# A Minibinder Against a DUF4174 Protein

The surface we set out to examine belonged to a DUF4174 domain-containing protein from Vibrionaceae. It combined hydrophobic side chains from strands, helices and loops with a polar, partly charged rim.

The target sequence was: MCRLPLLALIAFSASVASYPAYEPSWTHRSILYFAPSEDEYVRQFLYETLTNECALKERDVVTLVMTHDGFTEPSWLKLEFDVAKLAKIYRIDEEEHTAILIGKDGEEKYRWGKETDWSFINELIDSMPMRQREMRLQGSPCSI

The starting binder, 64 residues long, was: LRVEDVRELAKEVMKNPATFNRIEAALRRAEDGEISEEALAEAIGNPAPFQLFLDLLVADRKQQ

The predicted pose of the binder on its target:
């Protein structure tokens, strides 16, 4: 399986026609979790990323938490990026908790609210063609 | 995708001039053919801060 250049292929895919041979492939998937403040739901999400660490690592998932009032995890996020602008790009309501799954092609795959159904998220990721190829190469040791 | 559009997004969302300059330098080298597109992804999309910028490029294009 070939990994393709990311920026150039995205540009061609968007401007020409659908083309399967040159799909972009990032190094990881992302969950972006937006919230108004560092509240109980944010703390619960962060706790859950620790308890689901094996499944997340197996699927190459990085989690990024951002709050309207300026909390981020990891802490580099607020140093490198303007969180308010990120929220605008993803069309986030500042008063709501919104989580977004982003694939290895940089595209949003699913969006949900304050509570995470990890079993559903893991199943959704495992249904993706690129994830199925990964499982053939490395197995699925954290399948539970 | 044009370098100017990438620069405009980077100016809008990035707070760290050093990170912005690394992204711009990598893009310029890719335009000049000094670095493959695959190596460009490695240079700016790994680790996570650079990949977040790539994700934002995809998302920003869909808004337009």
């Amino acid at each position: 399986m070939c990994r393709l250049p990311l920026l150039a292929l995205i540009a061609f895919s968007a401007s020409v026609a659908s083309y399967p041979a040159y799909e972009p492939s990032w190094t990881h998937r992302s969950i972006l979790y937006f919230a108004p403040s560092e509240d109980e739901y944010v703390r619960q999400f962060l706790y859950e990323t620790l308890t689901n660490e094996c499944a997340l690592k197996e699927r190459d998932v990085v989690t990024l938490v951002m709050t309207h009032d300026g909390f981020t995890e990891p802490s580099w996020l607020k140093l490198e990026f303007d969180v308010a602008k990120l929220a605008k790009i993803y069309r986030i309501d500042e008063e709501e908790h919104t989580a977004i799954l982003i694939g290895k092609d940089g595209e949003e795959k699913y969006r949900w609210g304050k509570e995470t159904d990890w079993s559903f998220i893991n199943e959704l990721i495992d249904s993706m063609p690129m994830r199925q190829r990964e499982m053939r190469l490395q197995g699925s040791p954290c399948s539970i | 995708l044009r370098v100017e559009d990438v620069r405009e997004l980077a100016k809008e969302v990035m707070k760290n001039p050093a990170t912005f300059n690394r992204i711009e330098a990598a893009l310029r080298r890719a335009e000049d053919g000094e670095i493959s597109e695959e190596a460009l992804a490695e240079a700016i999309g790994n680790p996570a801060p650079f990949q977040l910028f790539l994700d934002l490029l995809v998302a920003d294009r869909k808004q337009q």

The structures were modeled and the outcomes computed, so every binding effect here is a prediction.

The binder's fourth helix ran across the target's Trp26, Trp76, Phe81 and Tyr90, while the loop after its first helix lay along the target's Glu80. Each mutant was made from, and compared with, the best binder so far, which we will call the template.

## The loop beside Glu80 and Phe81

We begin with Leu1 to Thr, Asn16 to Tyr and Thr19 to Asn. Should these be adopted, the model said, the target would be held far more weakly. Position 1, at the binder's tip, had no steady contact, but Asn16 in the loop and Thr19 in the second helix had both hydrogen-bonded to the target's Glu80. The mutant had no reliable placement, perhaps because those bonds depended on side-chain length and shape.

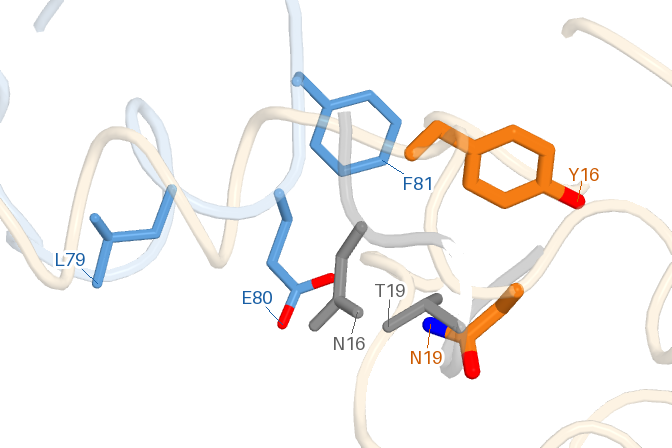
Asn16 to Tyr and Thr19 to Asn are overlaid on the template's pose near Glu80, with old side chains gray, new ones orange and target residues blue. Throughout, dashed lines are the polar contacts of just the one model drawn; the text goes by what most predictions agree on, which may be fewer bonds.

Asn16 to Gln with Leu27 to Ile, set against the template, gave the template a large predicted advantage. Leu27, in the second helix, had no steady contact. Glutamine kept the amide that had met the target's Glu80 but extended it by a carbon. The pose again became uncertain, suggesting that reach mattered, although Ile27 might have disturbed the fold.

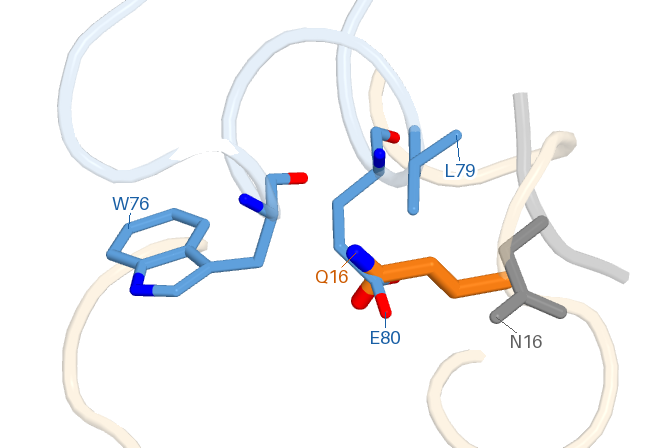
Asn16 to Gln is overlaid on the template's pose near the target's Leu79 and Glu80.

Met14 to Phe with Glu37 to Asp greatly strengthened predicted binding. In the loop, phenylalanine lay against the target's Phe81 as methionine had, and an aromatic ring plausibly suited that aromatic neighbor better. Position 37, in the third helix, gave up a glancing contact with the target's Leu6. Elsewhere, binder Leu52 reached the target's Trp76 and binder Phe53 eased off Phe81. Neither substitution was tested alone, and both entered the template.

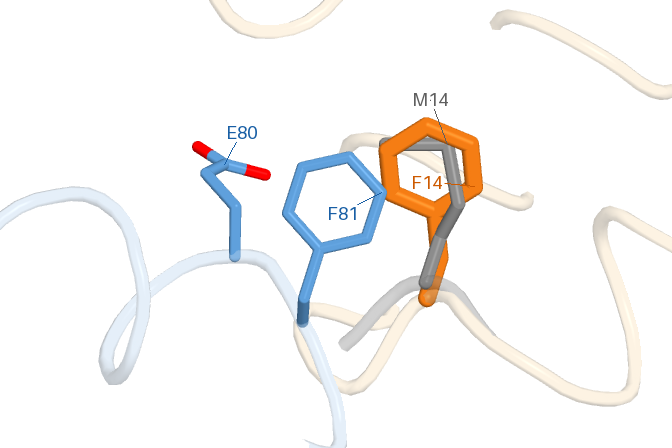
Met14 to Phe is shown beside the target's Glu80 and Phe81.

## The fourth helix and the neighboring loop

Relative to that template, Ala48 to Leu, Pro49 to Ala and Ala59 to Glu, all in the fourth helix, made a better predicted binder. Leu48 kept the target's Trp76 and added Val62, while Ala49 retained proline's contacts with Trp76 and Phe81. Glu59 added the target's Ile89 to an existing Tyr90 contact, despite the like charge of Glu108 nearby. Binder Asn46 now met Trp76, and binder Leu52 moved from Trp76 to Leu32. Broader packing may have explained the gain, and all three substitutions were carried forward.

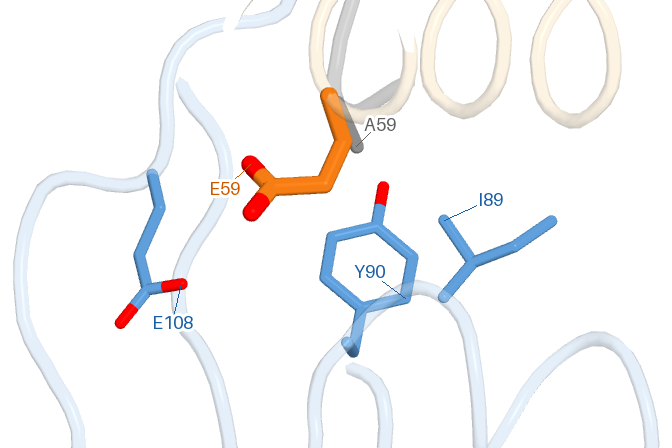
Ala59 to Glu is shown with the target's Ile89, Tyr90 and Glu108.

We then evaluated Lys15 to Pro, Gln51 to Ile and Val58 to Arg, and this mutant was predicted to bind far more weakly. Proline has no backbone NH, and the loop lost its hydrogen bonds to the target's Lys78 and Glu80. In the fourth helix, Ile51 touched the target's His28 but could not hydrogen-bond to it as glutamine had. Arg58 only grazed the target's Asp105 and Gly106, where valine had rested on Trp26 and Gly106. The pose shifted, and any of these losses could have contributed.

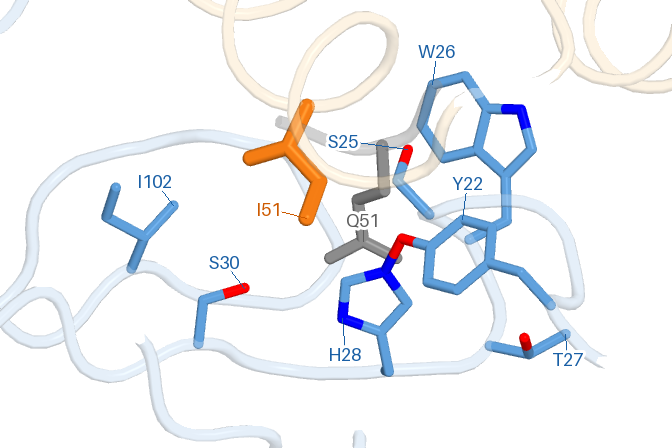
Gln51 to Ile is shown near the target's Trp26, Thr27 and His28.

Lys15 to Met with Gln51 to Lys kept predicted binding about steady. Met15 lost the bond to the target's Lys78 but preserved the backbone pairing with Glu80. Lys51 hydrogen-bonded to the backbone of the target's His28 and Gly103, which may have offset lost contacts with Trp26, including the hydrogen bond from binder Asp55. The template stayed.

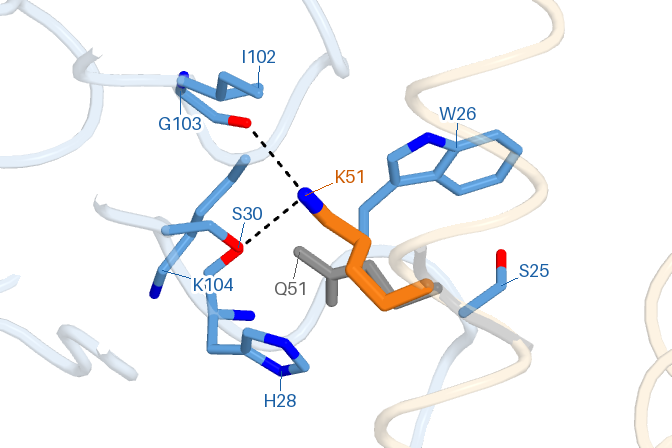
Gln51 to Lys is shown with the target's His28, Gly103 and Lys104.

Were Asp37 to Trp, Glu42 to Asn and Gln51 to Thr adopted, the target was expected to be held about equally tightly. In the third helix, Trp37 found the target's Tyr22, while position 42 remained out of contact. Thr51 still touched the target's His28 but hydrogen-bonded to the Ser25 backbone instead, so this position seemed able to change polar partners.

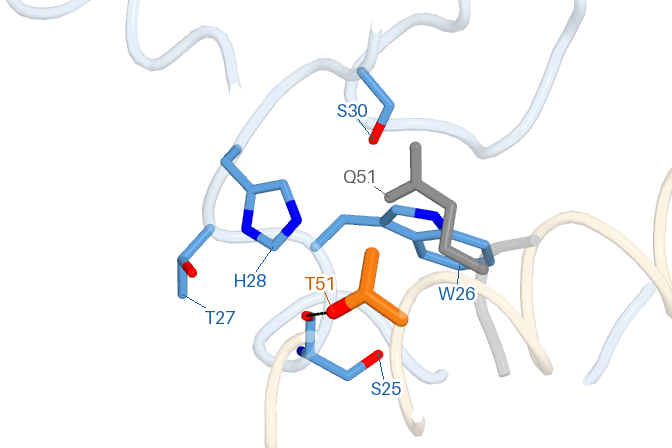
Gln51 to Thr is shown beside the target's Ser25 and His28.

Comparing Phe50 to Ala, Gln51 to Arg and Phe53 to Tyr with the template, the prediction favored the template by far. These two fourth-helix phenylalanines had only brushed the target, at Ser25 and Phe81 respectively, and no dependable pose remained. They may have supported the binder's own fold, or arginine may have fitted poorly beside the target's His28.

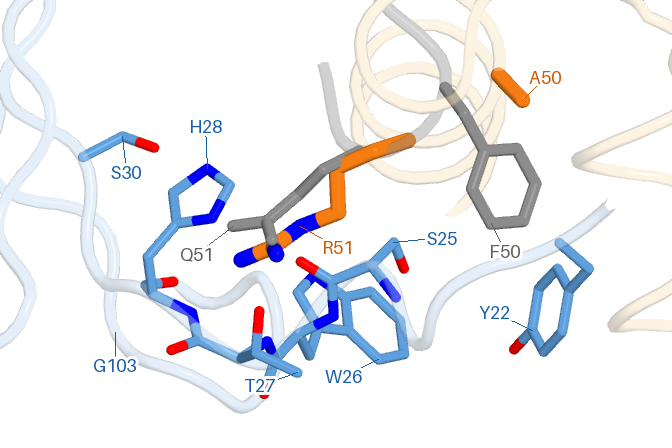
Gln51 to Arg and Phe50 to Ala are overlaid on the template's pose near the target's Ser25, Trp26 and His28.

## The ends of the fourth helix

Leu48 to Thr with Lys62 to Met left predicted binding essentially as it was. The smaller Thr48 kept the target's Trp76 but lost Val62. Met62 replaced a salt bridge to the target's Glu107 with simple packing, and binder Val58 also reached Glu107. Neither the longer leucine nor the charge pair appeared essential.

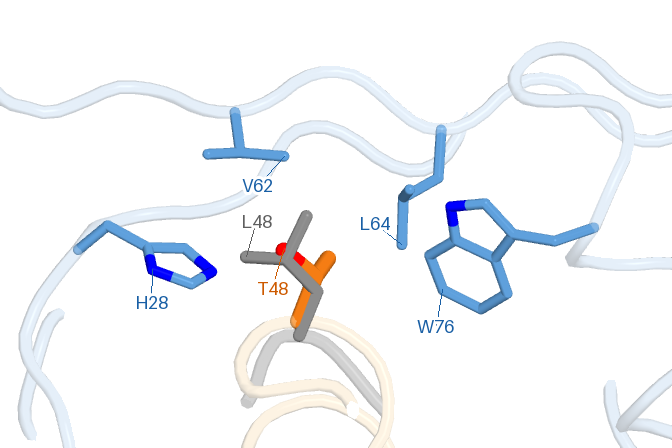
Leu48 to Thr is shown near the target's Val62 and Trp76.

Relative to the template, Glu38 to Lys with Gln63 to Ser gave a roughly equivalent binder in the model. Position 38, in the third helix, had no steady contact with either charge. The short Ser63 lost glutamine's hydrogen bond to the backbone of the target's Ile89 and its contact with Arg91. Such contacts at a helix end probably contributed little.

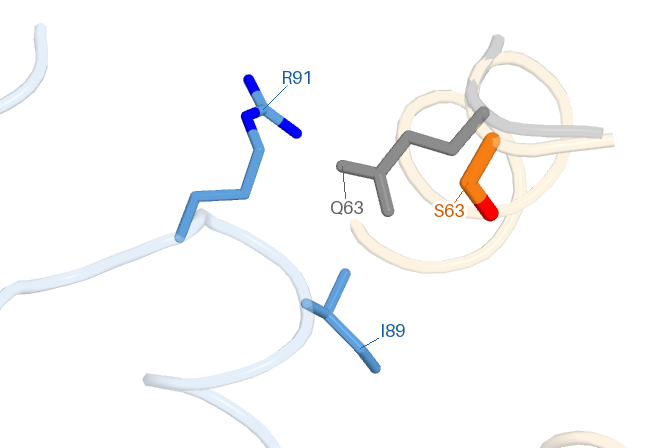
Gln63 to Ser is shown near the target's Ile89 and Arg91.

We evaluated Leu48 to Ala with Glu59 to Lys, which was predicted to bind about as strongly as the template. Ala48 kept only the target's Trp76. Lys59 still lay on the target's Ile89 and Tyr90 and formed a salt bridge with Glu108, but came close to the positive Arg111, so the charge effects may have canceled. With Leu48 seemingly dispensable, the earlier gain may have come from removing Pro49 or lengthening residue 59.

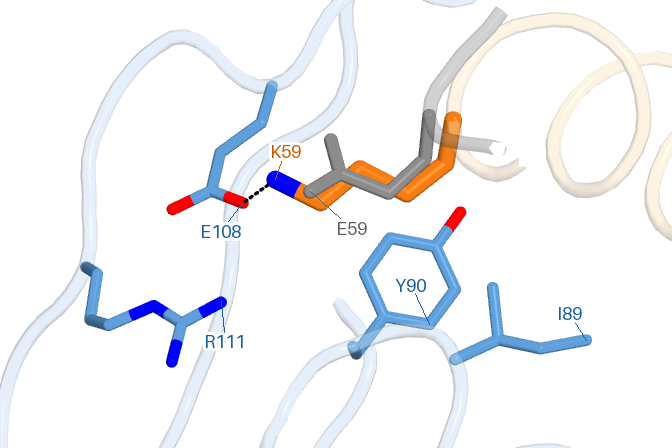
Glu59 to Lys is shown with the target's Ile89, Tyr90, Glu108 and Arg111.

## The middle of the fourth helix and the loop

Gln51 to Asn with Val58 to Pro sharply lowered computed binding, and the binder could not be placed with confidence. Asparagine may have fallen short of the target's His28, although the short threonine had been tolerated. The likelier cause was proline, which could distort the helix where valine had met the target's Trp26 and Gly106.

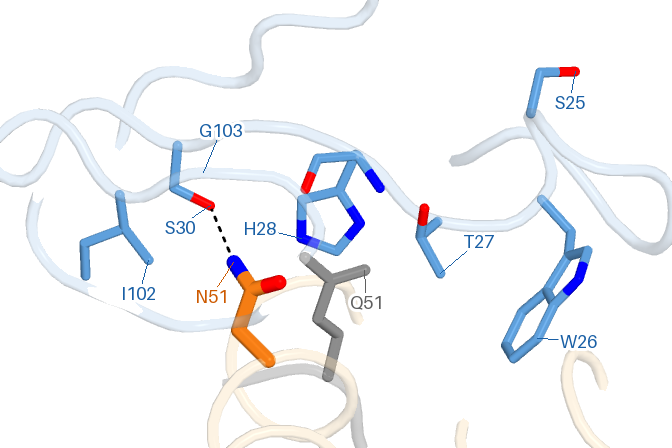
Gln51 to Asn is shown near the target's Trp26, His28 and Ser30.

Should Lys15 to Phe, Glu38 to Trp and Asp55 to Val be adopted, the model expected the target to be held more weakly. Phe15 kept the backbone bond to the target's Glu80 but lost Lys78 and Leu79, and Trp38 made no steady contact. Val55 retained the target's Ile102 but could not hydrogen-bond to Trp26. Similar losses had been tolerated in the Met15 mutant, so the additional separation of binder Leu52 from the target's Leu32 may have mattered.

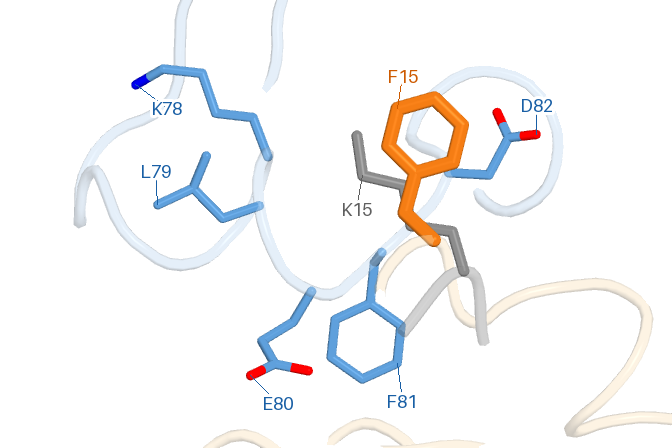
Lys15 to Phe is shown along the target's Lys78, Glu80 and Phe81.

Lys15 to Arg with Glu38 to Lys, against the template, came out as a predicted near tie. Arg15 lost the bond to the target's Lys78 but kept Leu79, Phe81 and the backbone pairing with Glu80, while Lys38 stayed out of contact. A long, flexible residue seemed sufficient at position 15.

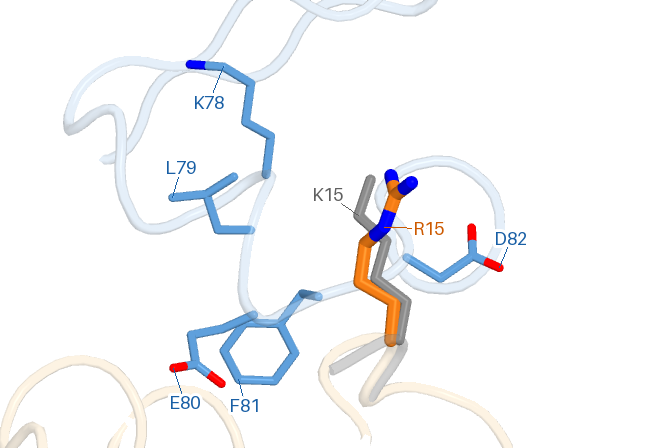
Lys15 to Arg is shown along the target's Leu79, Glu80 and Phe81.

Leu52 to Val with Asp55 to Tyr greatly weakened predicted binding, leaving no trustworthy pose. Leu52 had spanned the target's Leu32, Leu64 and Phe81, a hydrophobic patch that valine might not fill. Tyrosine might also have crowded the space by the target's Trp26 and Ile102, where aspartate had sat.

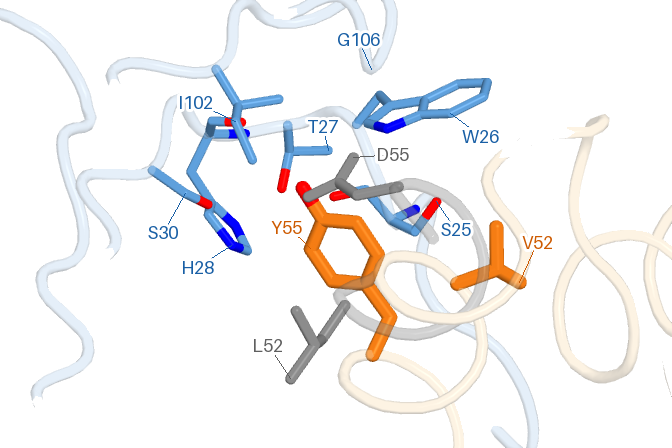
Asp55 to Tyr and Leu52 to Val are overlaid on the template's pose near the target's Trp26 and Ile102.

Relative to the template, Pro47 to Leu with Phe53 to Trp made a far poorer predicted binder, with no settled placement. Pro47, at the start of the fourth helix, had no steady contact, and Phe53 only skimmed the target's Phe81. The contacts did not explain this result, though altered packing within the binder might have.

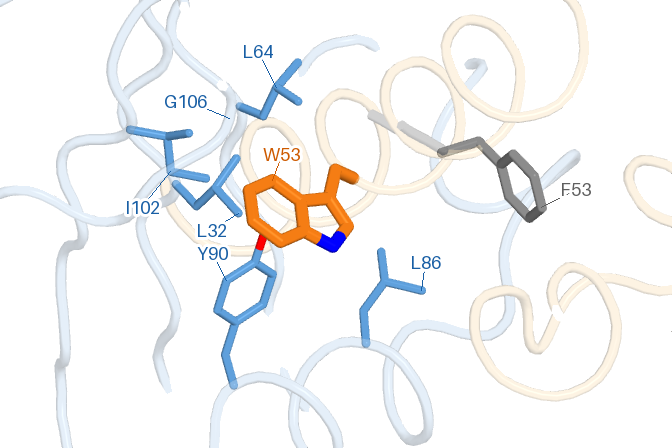
Phe53 to Trp is overlaid on the template's pose near the target's Leu32, Leu64 and Tyr90.

## The whole interface

The best design carried Met14 to Phe, Glu37 to Asp, Ala48 to Leu, Pro49 to Ala and Ala59 to Glu. It had a confidently modeled interface and was predicted to bind far better than the starting binder.

Its sequence was: LRVEDVRELAKEVFKNPATFNRIEAALRRAEDGEISDEALAEAIGNPLAFQLFLDLLVEDRKQQ

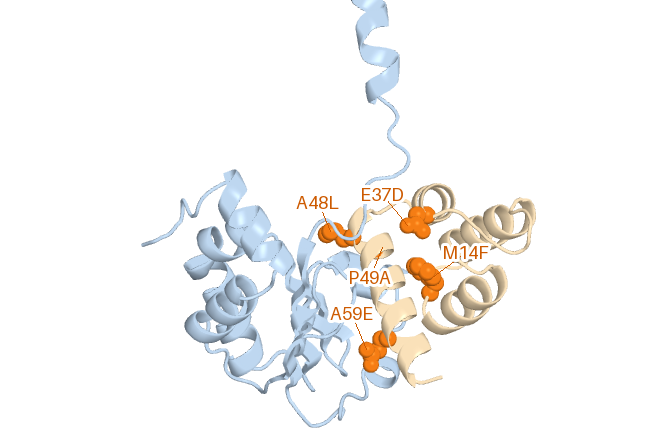
The final complex is shown with the target pale blue, the binder pale orange and side chains that differ from the start as orange spheres.

What did this target want? The predictions favored hydrophobic binder residues around the target's Phe81: Val13, an aromatic Phe14, a small Ala49, and leucines at 52 and 56. They favored a loop whose backbone paired with the target's Glu80, supported by the short polar Asn16 and Thr19. Near the target's Trp26 and His28, they favored Asp55, Val58 and a hydrogen-bonding residue at 51, where glutamine, lysine and threonine all served. Binder positions 38, 48, 59, 62 and 63 tolerated alternatives.

Because substitutions came in groups, the cautions remained inferences. The predictions argued against proline at 15 or 58, a longer residue at 16, a smaller one at 52, a bulky one at 55, and replacing Phe50 or Phe53, however little those two touched the target.